The target is a type II toxin-antitoxin system HicB family antitoxin from an unclassified Moraxella.

Target sequence: MTNTMTINDHEAIITFDSEIGLFYGEFIGLNGSAGFYGDSTDDLYEQGALSLHRFLEVCSEQGINPYQS

Starting antibody Fv, with heavy (H:) and light (L:) chains each numbered sequentially: VH: EVQLQQFGAELVKPGASVKISCKASGYTITDGYIDWVKQSHGKSLEWIGDILPESGLIVYNQKFKGKATLTVDKSSSTAYMELRSLTSEDTAIYYCARSRAGYIDHWGQGTSVTVSS VL: DIVMTQSPSSLSVSAGEKVTMSCKSSQSLEFIYDGVYALAWYQQKPGQPPKLLISGASKRASGVPDRFTGSGSGTDFTLTISSVQAEDLAVYYCQNYLTLTPTFGAGTKLELK

A model of the two together, with the target as the first chain:
């Protein structure tokens, strides 16, 4: 069973990073890496939204499709 | 002609707080993040955090959590950073900057903060 | 945190010479699987704030002269100045922006003989 969150209509897989004591999220289906850390559900939503926003900005700037196919 | 206007100097006592302003002009402040960067005399750059003015969401460098507080006033196009419990280790130049797509594309002139008794 | 290591710490060259400087990251900066790297270079002249030179490892910012070239991939990046000018006297910093918490290298100081 995988812990997942939906952030701005995008799915992320959530795991616990025991080395730093935080939850780690990674968006799936993207044409690159968009990870984030958080210490609560609310924090994860906020940090995930920022990570996604920045990833889409980079893709737009580079003229790259943000999604894998 | 994106500009980020900062005042040049602050002299403060140990234990006090200081609030540094950064006035954006030449663009809409919600177009990008406002980043804050510390540069101690003769030393490298340290990223403090950034704030997305559209939402008010913030990312802090863990080193500066509890030391720095970032805010933005969209109506005056001004971002602020408050530094609390100042010590001599906080003596530095503090830049505000705009970032888009993860990297900084414009820098303010910096505010020199000197902490002395 | 991603550690950014720059070398050398300083360079002394004559005007007109070619200069290269290195920036290495503790992990790959591949942001987009098509080889887009989350690395920027900044120039800081004495008494001035930093100024953006290069983003995406190799994309020159507006107004930056053609003599500045960024290259590299993965963990190894290079800034090259093909013919150094007097106004290029500065400290050059690399920065990763792969994660939400970017980090800077310690800088390479360029001096003219």
């Amino acid at each position: 069973m995988t812990n997942t969150m939906t952030i701005n209509d995008h799915e992320a897989i959530i795991t616990f990073d025991s080395e730093i004591g935080l939850f780690y999220g990674e968006f799936i289906g993207l044409n690159g890496s968009a990870g984030f850390y958080g210490d609560s559900t609310d924090d994860l939503y906020e940090q995930g939204a920022l990570s996604l926003h920045r990833f889409l900005e980079v893709c737009s700037e580079q003229g790259i499709n943000p999604y894998q196919s | 002609e994106v500009q980020l206007q900062q005042f040049g100097a602050e002299l403060v006592k140990p234990g006090a707080s200081v609030k540094i302003s950064c006035k954006a002009s030449g663009y809409t402040i919600t177009d990008g993040y406002i980043d804050w960067v510390k540069q101690s005399h003769g030393k490298s750059l340290e990223w403090i955090g950034d704030i997305l003015p559209e939402s008010g969401l913030i990312v802090y460098n863990q080193k500066f959590k509890g030391k720095a507080t970032l805010t933005v006033d969209k109506s005056s196009s001004t971002a602020y950073m408050e530094l609390r419990s100042l010590t001599s280790e906080d003596t530095a130049i503090y830049y505000c900057a705009r970032s888009r797509a993860g990297y900084i594309d414009h820098w303010g002139q910096g505010t020199s903060v000197t902490v002395s008794s | 945190d991603i550690v950014m290591t720059q070398s050398p710490s300083s360079l002394s060259v004559s005007a007109g010479e070619k200069v290269t400087m290195s920036c290495k990251s503790s992990q790959s900066l591949e942001f987009i699987y098509d080889g887009v790297y989350a690395l920027a270079w900044y120039q800081q002249k004495p008494g001035q704030p930093p100024k953006l030179l290069i983003s995406g490892a190799s994309k020159r910012a507006s107004g930056v002269p053609d003599r500045f070239t960024g290259s590299g991939s993965g963990t190894d990046f290079t800034l090259t100045i093909s013919s150094v000018q007097a106004e290029d006297l500065a400290v050059y910093y690399c920065q990763n922006y792969l994660t939400l918490t970017p980090t800077f290298g310690a800088g390479t100081k360029l001096e003219l003989k």

All structures and binding effects here are model predictions, so experiments might show something different.

The first candidate carries H:I58T, and its predicted affinity is about that of the start. In CDR-H2, H:I58 makes a backbone hydrogen bond to target Q47, which the threonine only grazes. Target R54 trades its hydrogen bonds to the CDR-L3 backbone for a salt bridge with H:D50 and contact with L:L100, perhaps an even exchange. The starting Fv remains the working design.

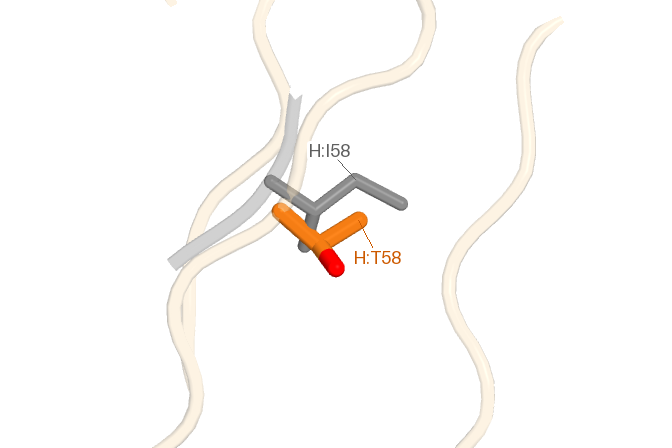
H:I58T, with the old side chain gray and the new one orange; target residues, blue in close-ups, are too distant to appear here. Here and below, any dashes link polar atoms that lie close in one sampled model; only those that persist from model to model count as bonds in the text.

Against the working design, H:G102F is predicted to bind worse. This CDR-H3 glycine lightly brushes target R54, and with phenylalanine the complex cannot be placed reliably. There may be no room for a ring, and the glycine stays.

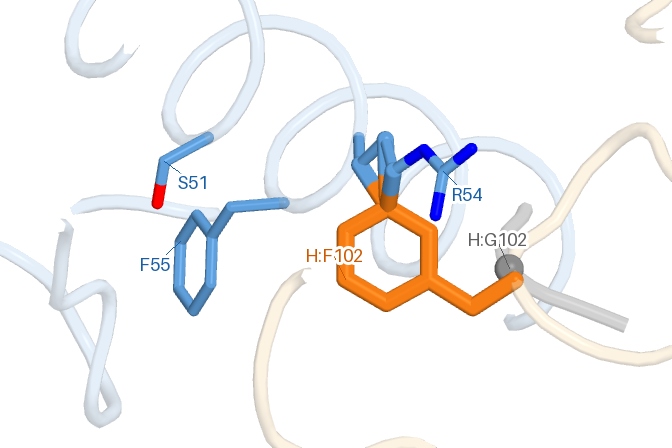
H:G102F beside target S51, R54 and F55.

The pair H:L57F and H:I58T is a predicted improvement and becomes the working design. The leucine rests on target E46 and L50, while the phenylalanine also reaches Y45 and A49. H:T58 makes backbone hydrogen bonds to target E46 as well as Q47, although some light-chain bonds are lost. Since H:I58T alone is neutral, the ring's broader coverage of the helix is the likelier cause, possibly helped by the threonine.

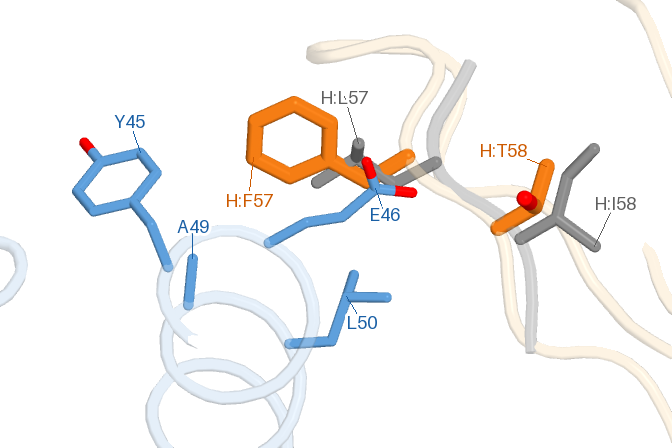
H:L57F and H:I58T with target Y45, E46, A49 and L50.

When H:A101L and L:I32F are introduced, predicted binding declines sharply. H:A101 in CDR-H3 sits against target E57 and V58, and L:I32 in CDR-L1 against F55 and I64. The candidate has no dependable pose, so crowding by either larger side chain is only a guess. Neither is kept.

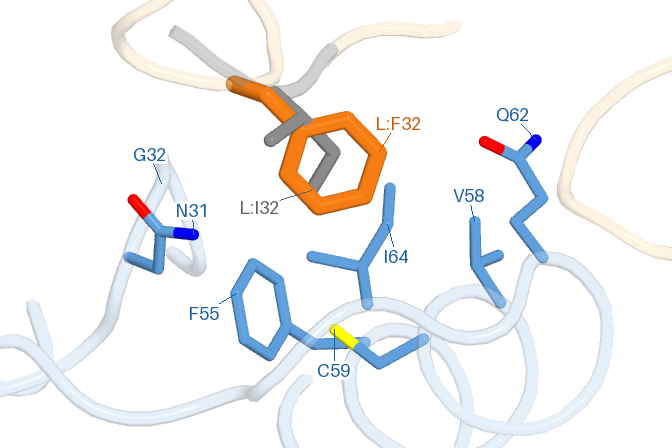
L:I32F among target F55, V58, C59 and I64.

It seems that L:F31Y with L:L100F is strongly unfavorable to modelled binding, and both are dropped. The tyrosine keeps the contacts with target F55 and V58 and adds hydrogen bonds to the backbone of S33 and F55. L:F100, however, leaves the leucine's place on target L50 and S51 for G35 and F36. Losing that helix contact, or burying a hydroxyl, may outweigh the new bonds.

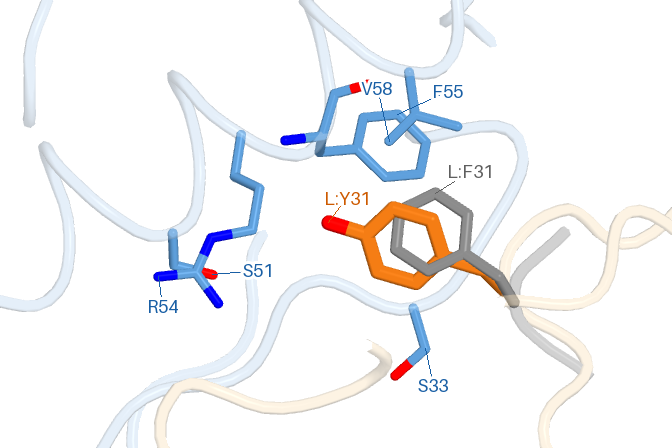
L:F31Y near target S33, F55 and V58.

Once H:F57K and H:G102D are introduced, the computed interaction weakens greatly. Lysine replaces the ring covering target Y45, E46, A49 and L50, and aspartate replaces the glycine beside R54. Both charges look complementary on paper, yet no reliable pose emerges. Lost hydrophobic packing or a strained CDR-H3 could be responsible, and neither mutation is kept.

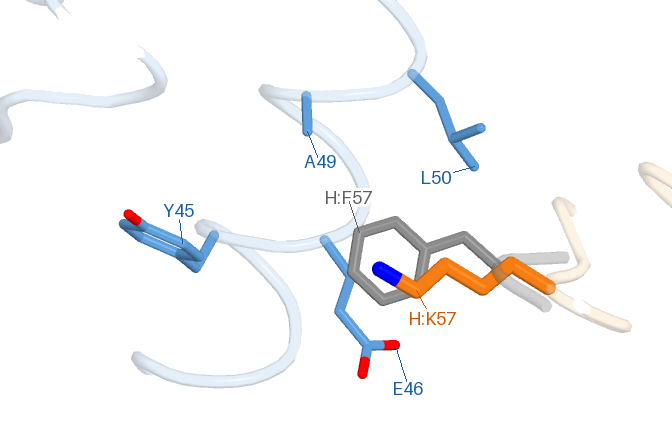
H:F57K beside target Y45, E46, A49 and L50.

The candidate with H:F57L and L:L100F has much lower predicted affinity. H:L57 gives up target Y45 and A49, H:T58 loses its bond to E46, and H:L52 loses H53. This time L:F100 stays on target L50 and S51 and adds R54. Both candidates containing it fare badly, which casts suspicion on its bulk, but the CDR-H2 losses could also matter. The working design stands.

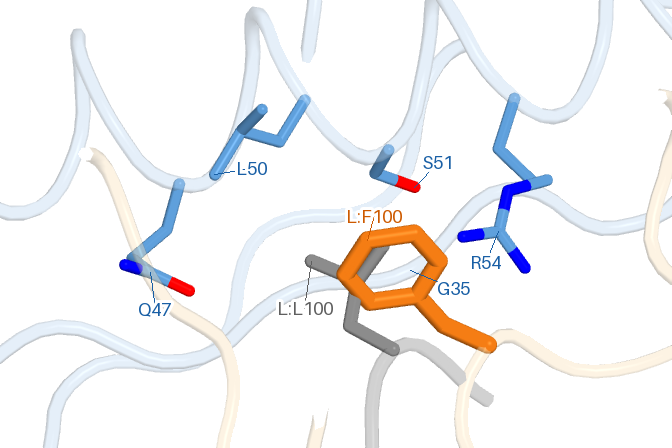
L:L100F near target L50, S51 and R54.

Compared with the working design, H:A101P with L:L100A is predicted to bind far worse and is discarded. The Fv shifts: H:P101 lies on target S51 and R54 instead of E57 and V58, while L:A100 leaves L50 and S51 for E57. A stiffer loop or a smaller hydrophobic anchor might unseat the binder this way.

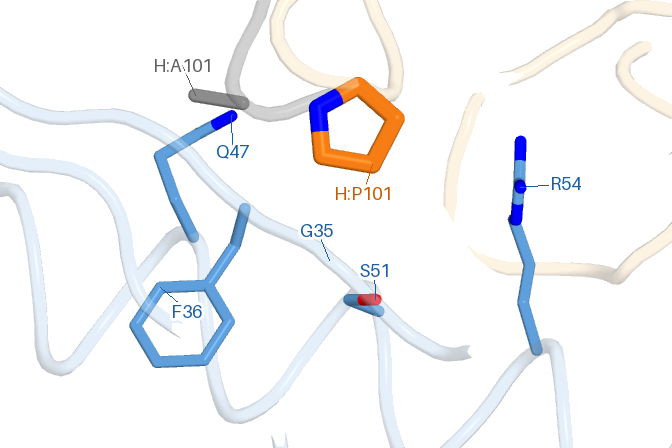
H:A101P near target Q47, S51 and R54, with the old binder laid onto the new pose.

L:I32L alone brings essentially no change in predicted binding. Leucine touches target F55 and I64 just as isoleucine does, so this hydrophobic patch seems to accept either shape. The working design keeps isoleucine.

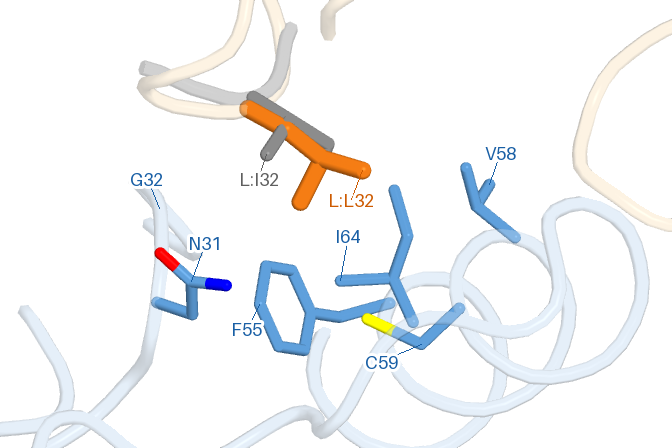
L:I32L among target F55, V58, C59 and I64.

When H:Y33I and H:A101N go in, modelled binding declines, and both are dropped. H:Y33 in CDR-H1 lies against target L50 and H53 and hydrogen-bonds to H53, whereas isoleucine hardly reaches them. H:N101 exchanges target V58 for a hydrogen bond to E61, which also gains a salt bridge with L:K59. The added polar contacts apparently cannot make up for what is lost.

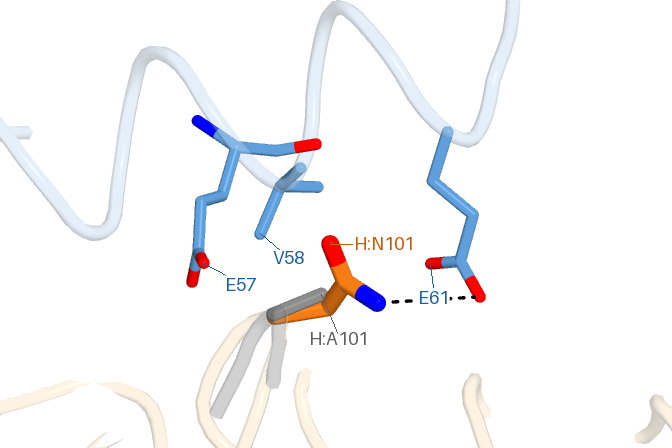
H:A101N beside target E57, V58 and E61.

H:F57L with L:I32L appears unfavorable to predicted binding and is not kept. L:L32 now touches target F55, V58 and C59, but H:L57 again surrenders Y45 and A49, and H:T58 its bond to E46. As L:I32L alone is neutral, removing the ring is the probable cause.

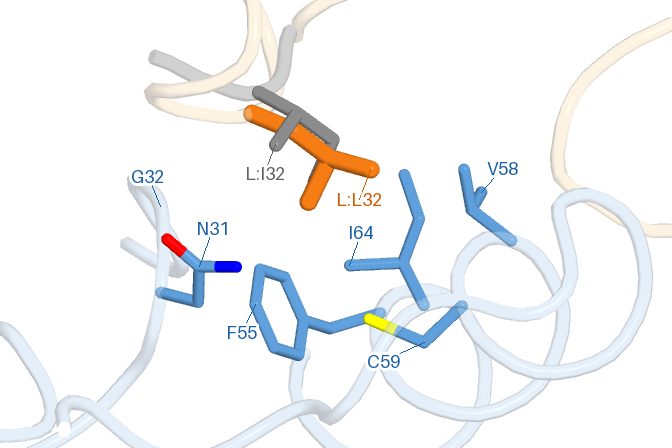
L:I32L with target F55, V58, C59 and I64.

Once H:E54Q and L:Y33F are introduced, the predicted interaction weakens severely. H:E54 only skims target H53, and L:Y33 rests on N31. Both mutations are conservative, and without a trustworthy pose the contacts do not explain the result. Neither is carried forward.

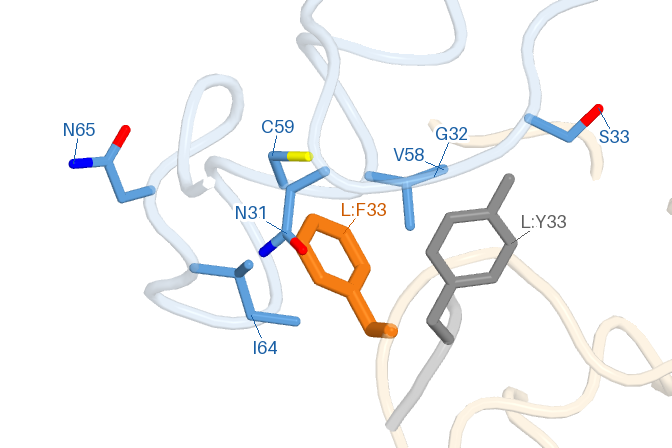
L:Y33F near target N31, G32 and S33, with the variant laid onto the earlier design's pose.

With H:Y33I and H:L52W, predicted affinity drops steeply. The tryptophan keeps the leucine's contacts with target L50 and H53, but H:I33 no longer holds either, and H:T58 loses its bonds to E46 and Q47. The missing tyrosine is again suspect, and the bulky indole may also displace CDR-H2. The working design is unchanged.

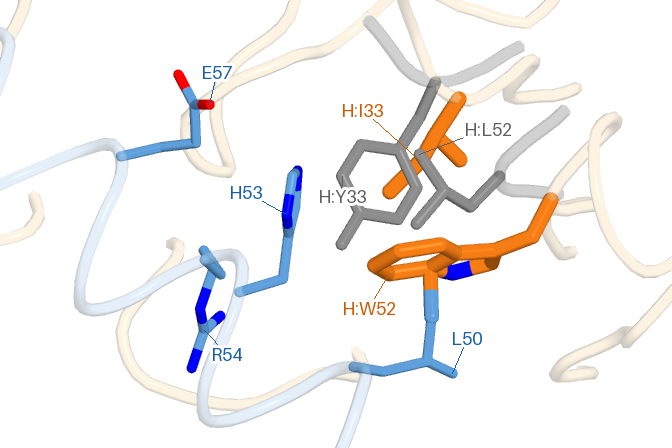
H:L52W and H:Y33I near target L50, H53, R54 and E57.

Against the working design, L:E30L with L:I32L is predicted to bind better, and both are adopted. Neither L:E30 nor L:L30 contacts the target consistently. L:L32 adds target V58 and C59 to F55 and I64, while L:F31 and L:Y33 regain backbone pairing with target S33 and N31. Since L:I32L alone is neutral, L:E30L probably contributes indirectly, perhaps by settling CDR-L1 or removing a negative charge near an acidic target.

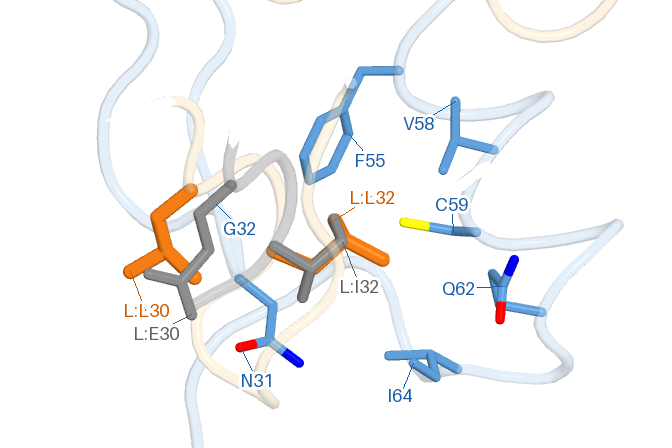
L:I32L and L:E30L with target F55, V58, C59 and I64.

H:L52T is a large predicted regression, so the leucine stays. It covers target L50 and H53, whereas threonine only brushes L50. Its neighbors suffer too, with H:Y33 losing its packing against target H53 and H:F57 losing A49. The shorter, more polar side chain seems to loosen the whole cluster.

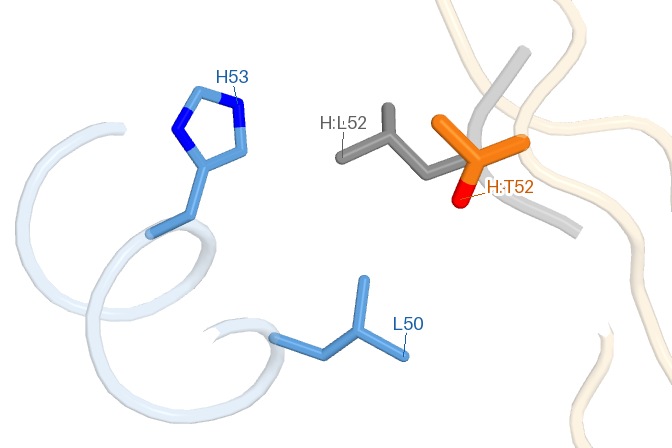
H:L52T beside target L50 and H53.

When L:F31I is introduced, predicted binding improves, and the mutation joins the working design. Phenylalanine touches target R54, F55 and V58; isoleucine keeps only V58, along with the backbone pairing to S33. L:Y33 gains a hydrogen bond to the backbone of target G32, so the smaller side chain may let CDR-L1 sit better against the target loop.

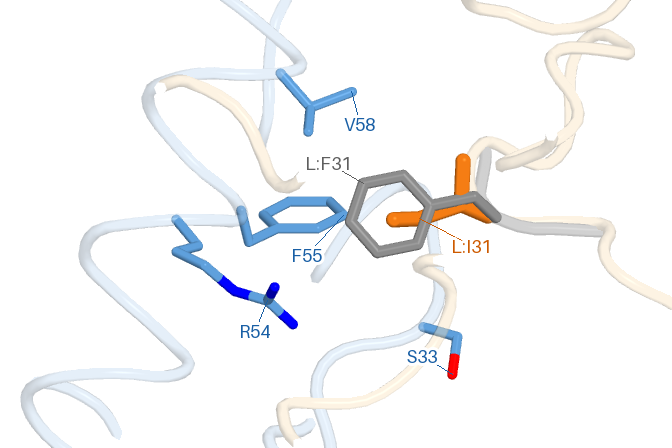
L:F31I near target S33, R54, F55 and V58.

H:F57H with L:L32T looks strongly unfavorable to computed binding, and both are rejected. Histidine retains target E46 but not A49 or L50, and H:L52 comes off L50 and H53. Where L:L32 nestles among target F55, V58, Q62 and I64, threonine makes only glancing contacts. Either loss of hydrophobic surface could be responsible.

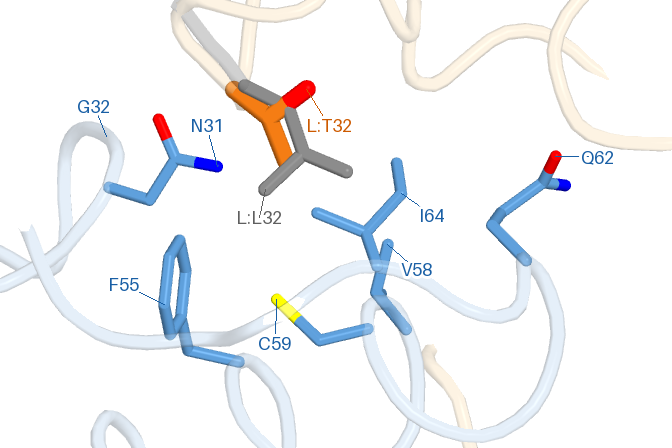
L:L32T among target F55, V58, Q62 and I64.

Once H:A101N and L:L98Q are introduced, the modelled interaction weakens greatly, and neither is kept. The alanine fits against target E57 and V58, while L:L98 in CDR-L3 only grazes S33 and R54. No reliable pose emerges to show which mutation matters.

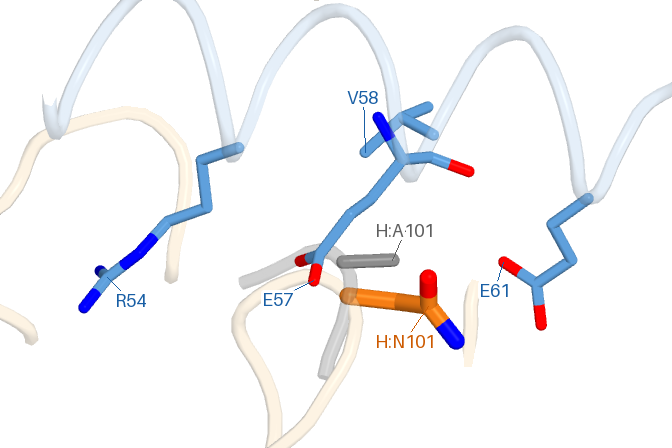
H:A101N near target R54, E57, V58 and E61.

The best design overall carries H:L57F, H:I58T, L:E30L, L:F31I and L:I32L. It is predicted to bind far better than the start, with a confidently modelled interface.

Final sequence: VH: EVQLQQFGAELVKPGASVKISCKASGYTITDGYIDWVKQSHGKSLEWIGDILPESGFTVYNQKFKGKATLTVDKSSSTAYMELRSLTSEDTAIYYCARSRAGYIDHWGQGTSVTVSS VL: DIVMTQSPSSLSVSAGEKVTMSCKSSQSLLILYDGVYALAWYQQKPGQPPKLLISGASKRASGVPDRFTGSGSGTDFTLTISSVQAEDLAVYYCQNYLTLTPTFGAGTKLELK

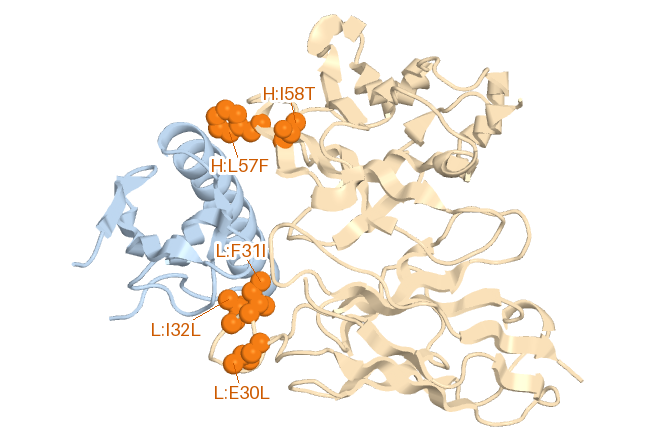
The final complex, with the target pale blue, the binder pale orange and the side chains that differ from the start as orange spheres.

The predictions favor hydrophobic cover along the target's helix: phenylalanine at H:57 over E46, A49 and L50, leucine at H:52 and tyrosine at H:33 on L50 and H53, and leucine at L:100 on L50 and S51. Hydrogen bonds surround this core, from the backbones of H:T58, L:T99 and H:A101 to target E46 and Q47, R54, and E57 respectively, and from H:Y103 to E61. In CDR-L1 they favor leucine at L:30, isoleucine at L:31 against target V58, leucine at L:32 in the F55 and I64 patch, and tyrosine at L:33, with the loop's backbone paired to target N31 and S33.

They argue against a small polar residue at H:52 and a bulky ring in place of H:G102. With less certainty, because those mutations come in pairs, they also disfavor polar residues at H:57 or L:32, aromatic rings at L:32 or L:100, and replacing H:Y33 or the small H:A101.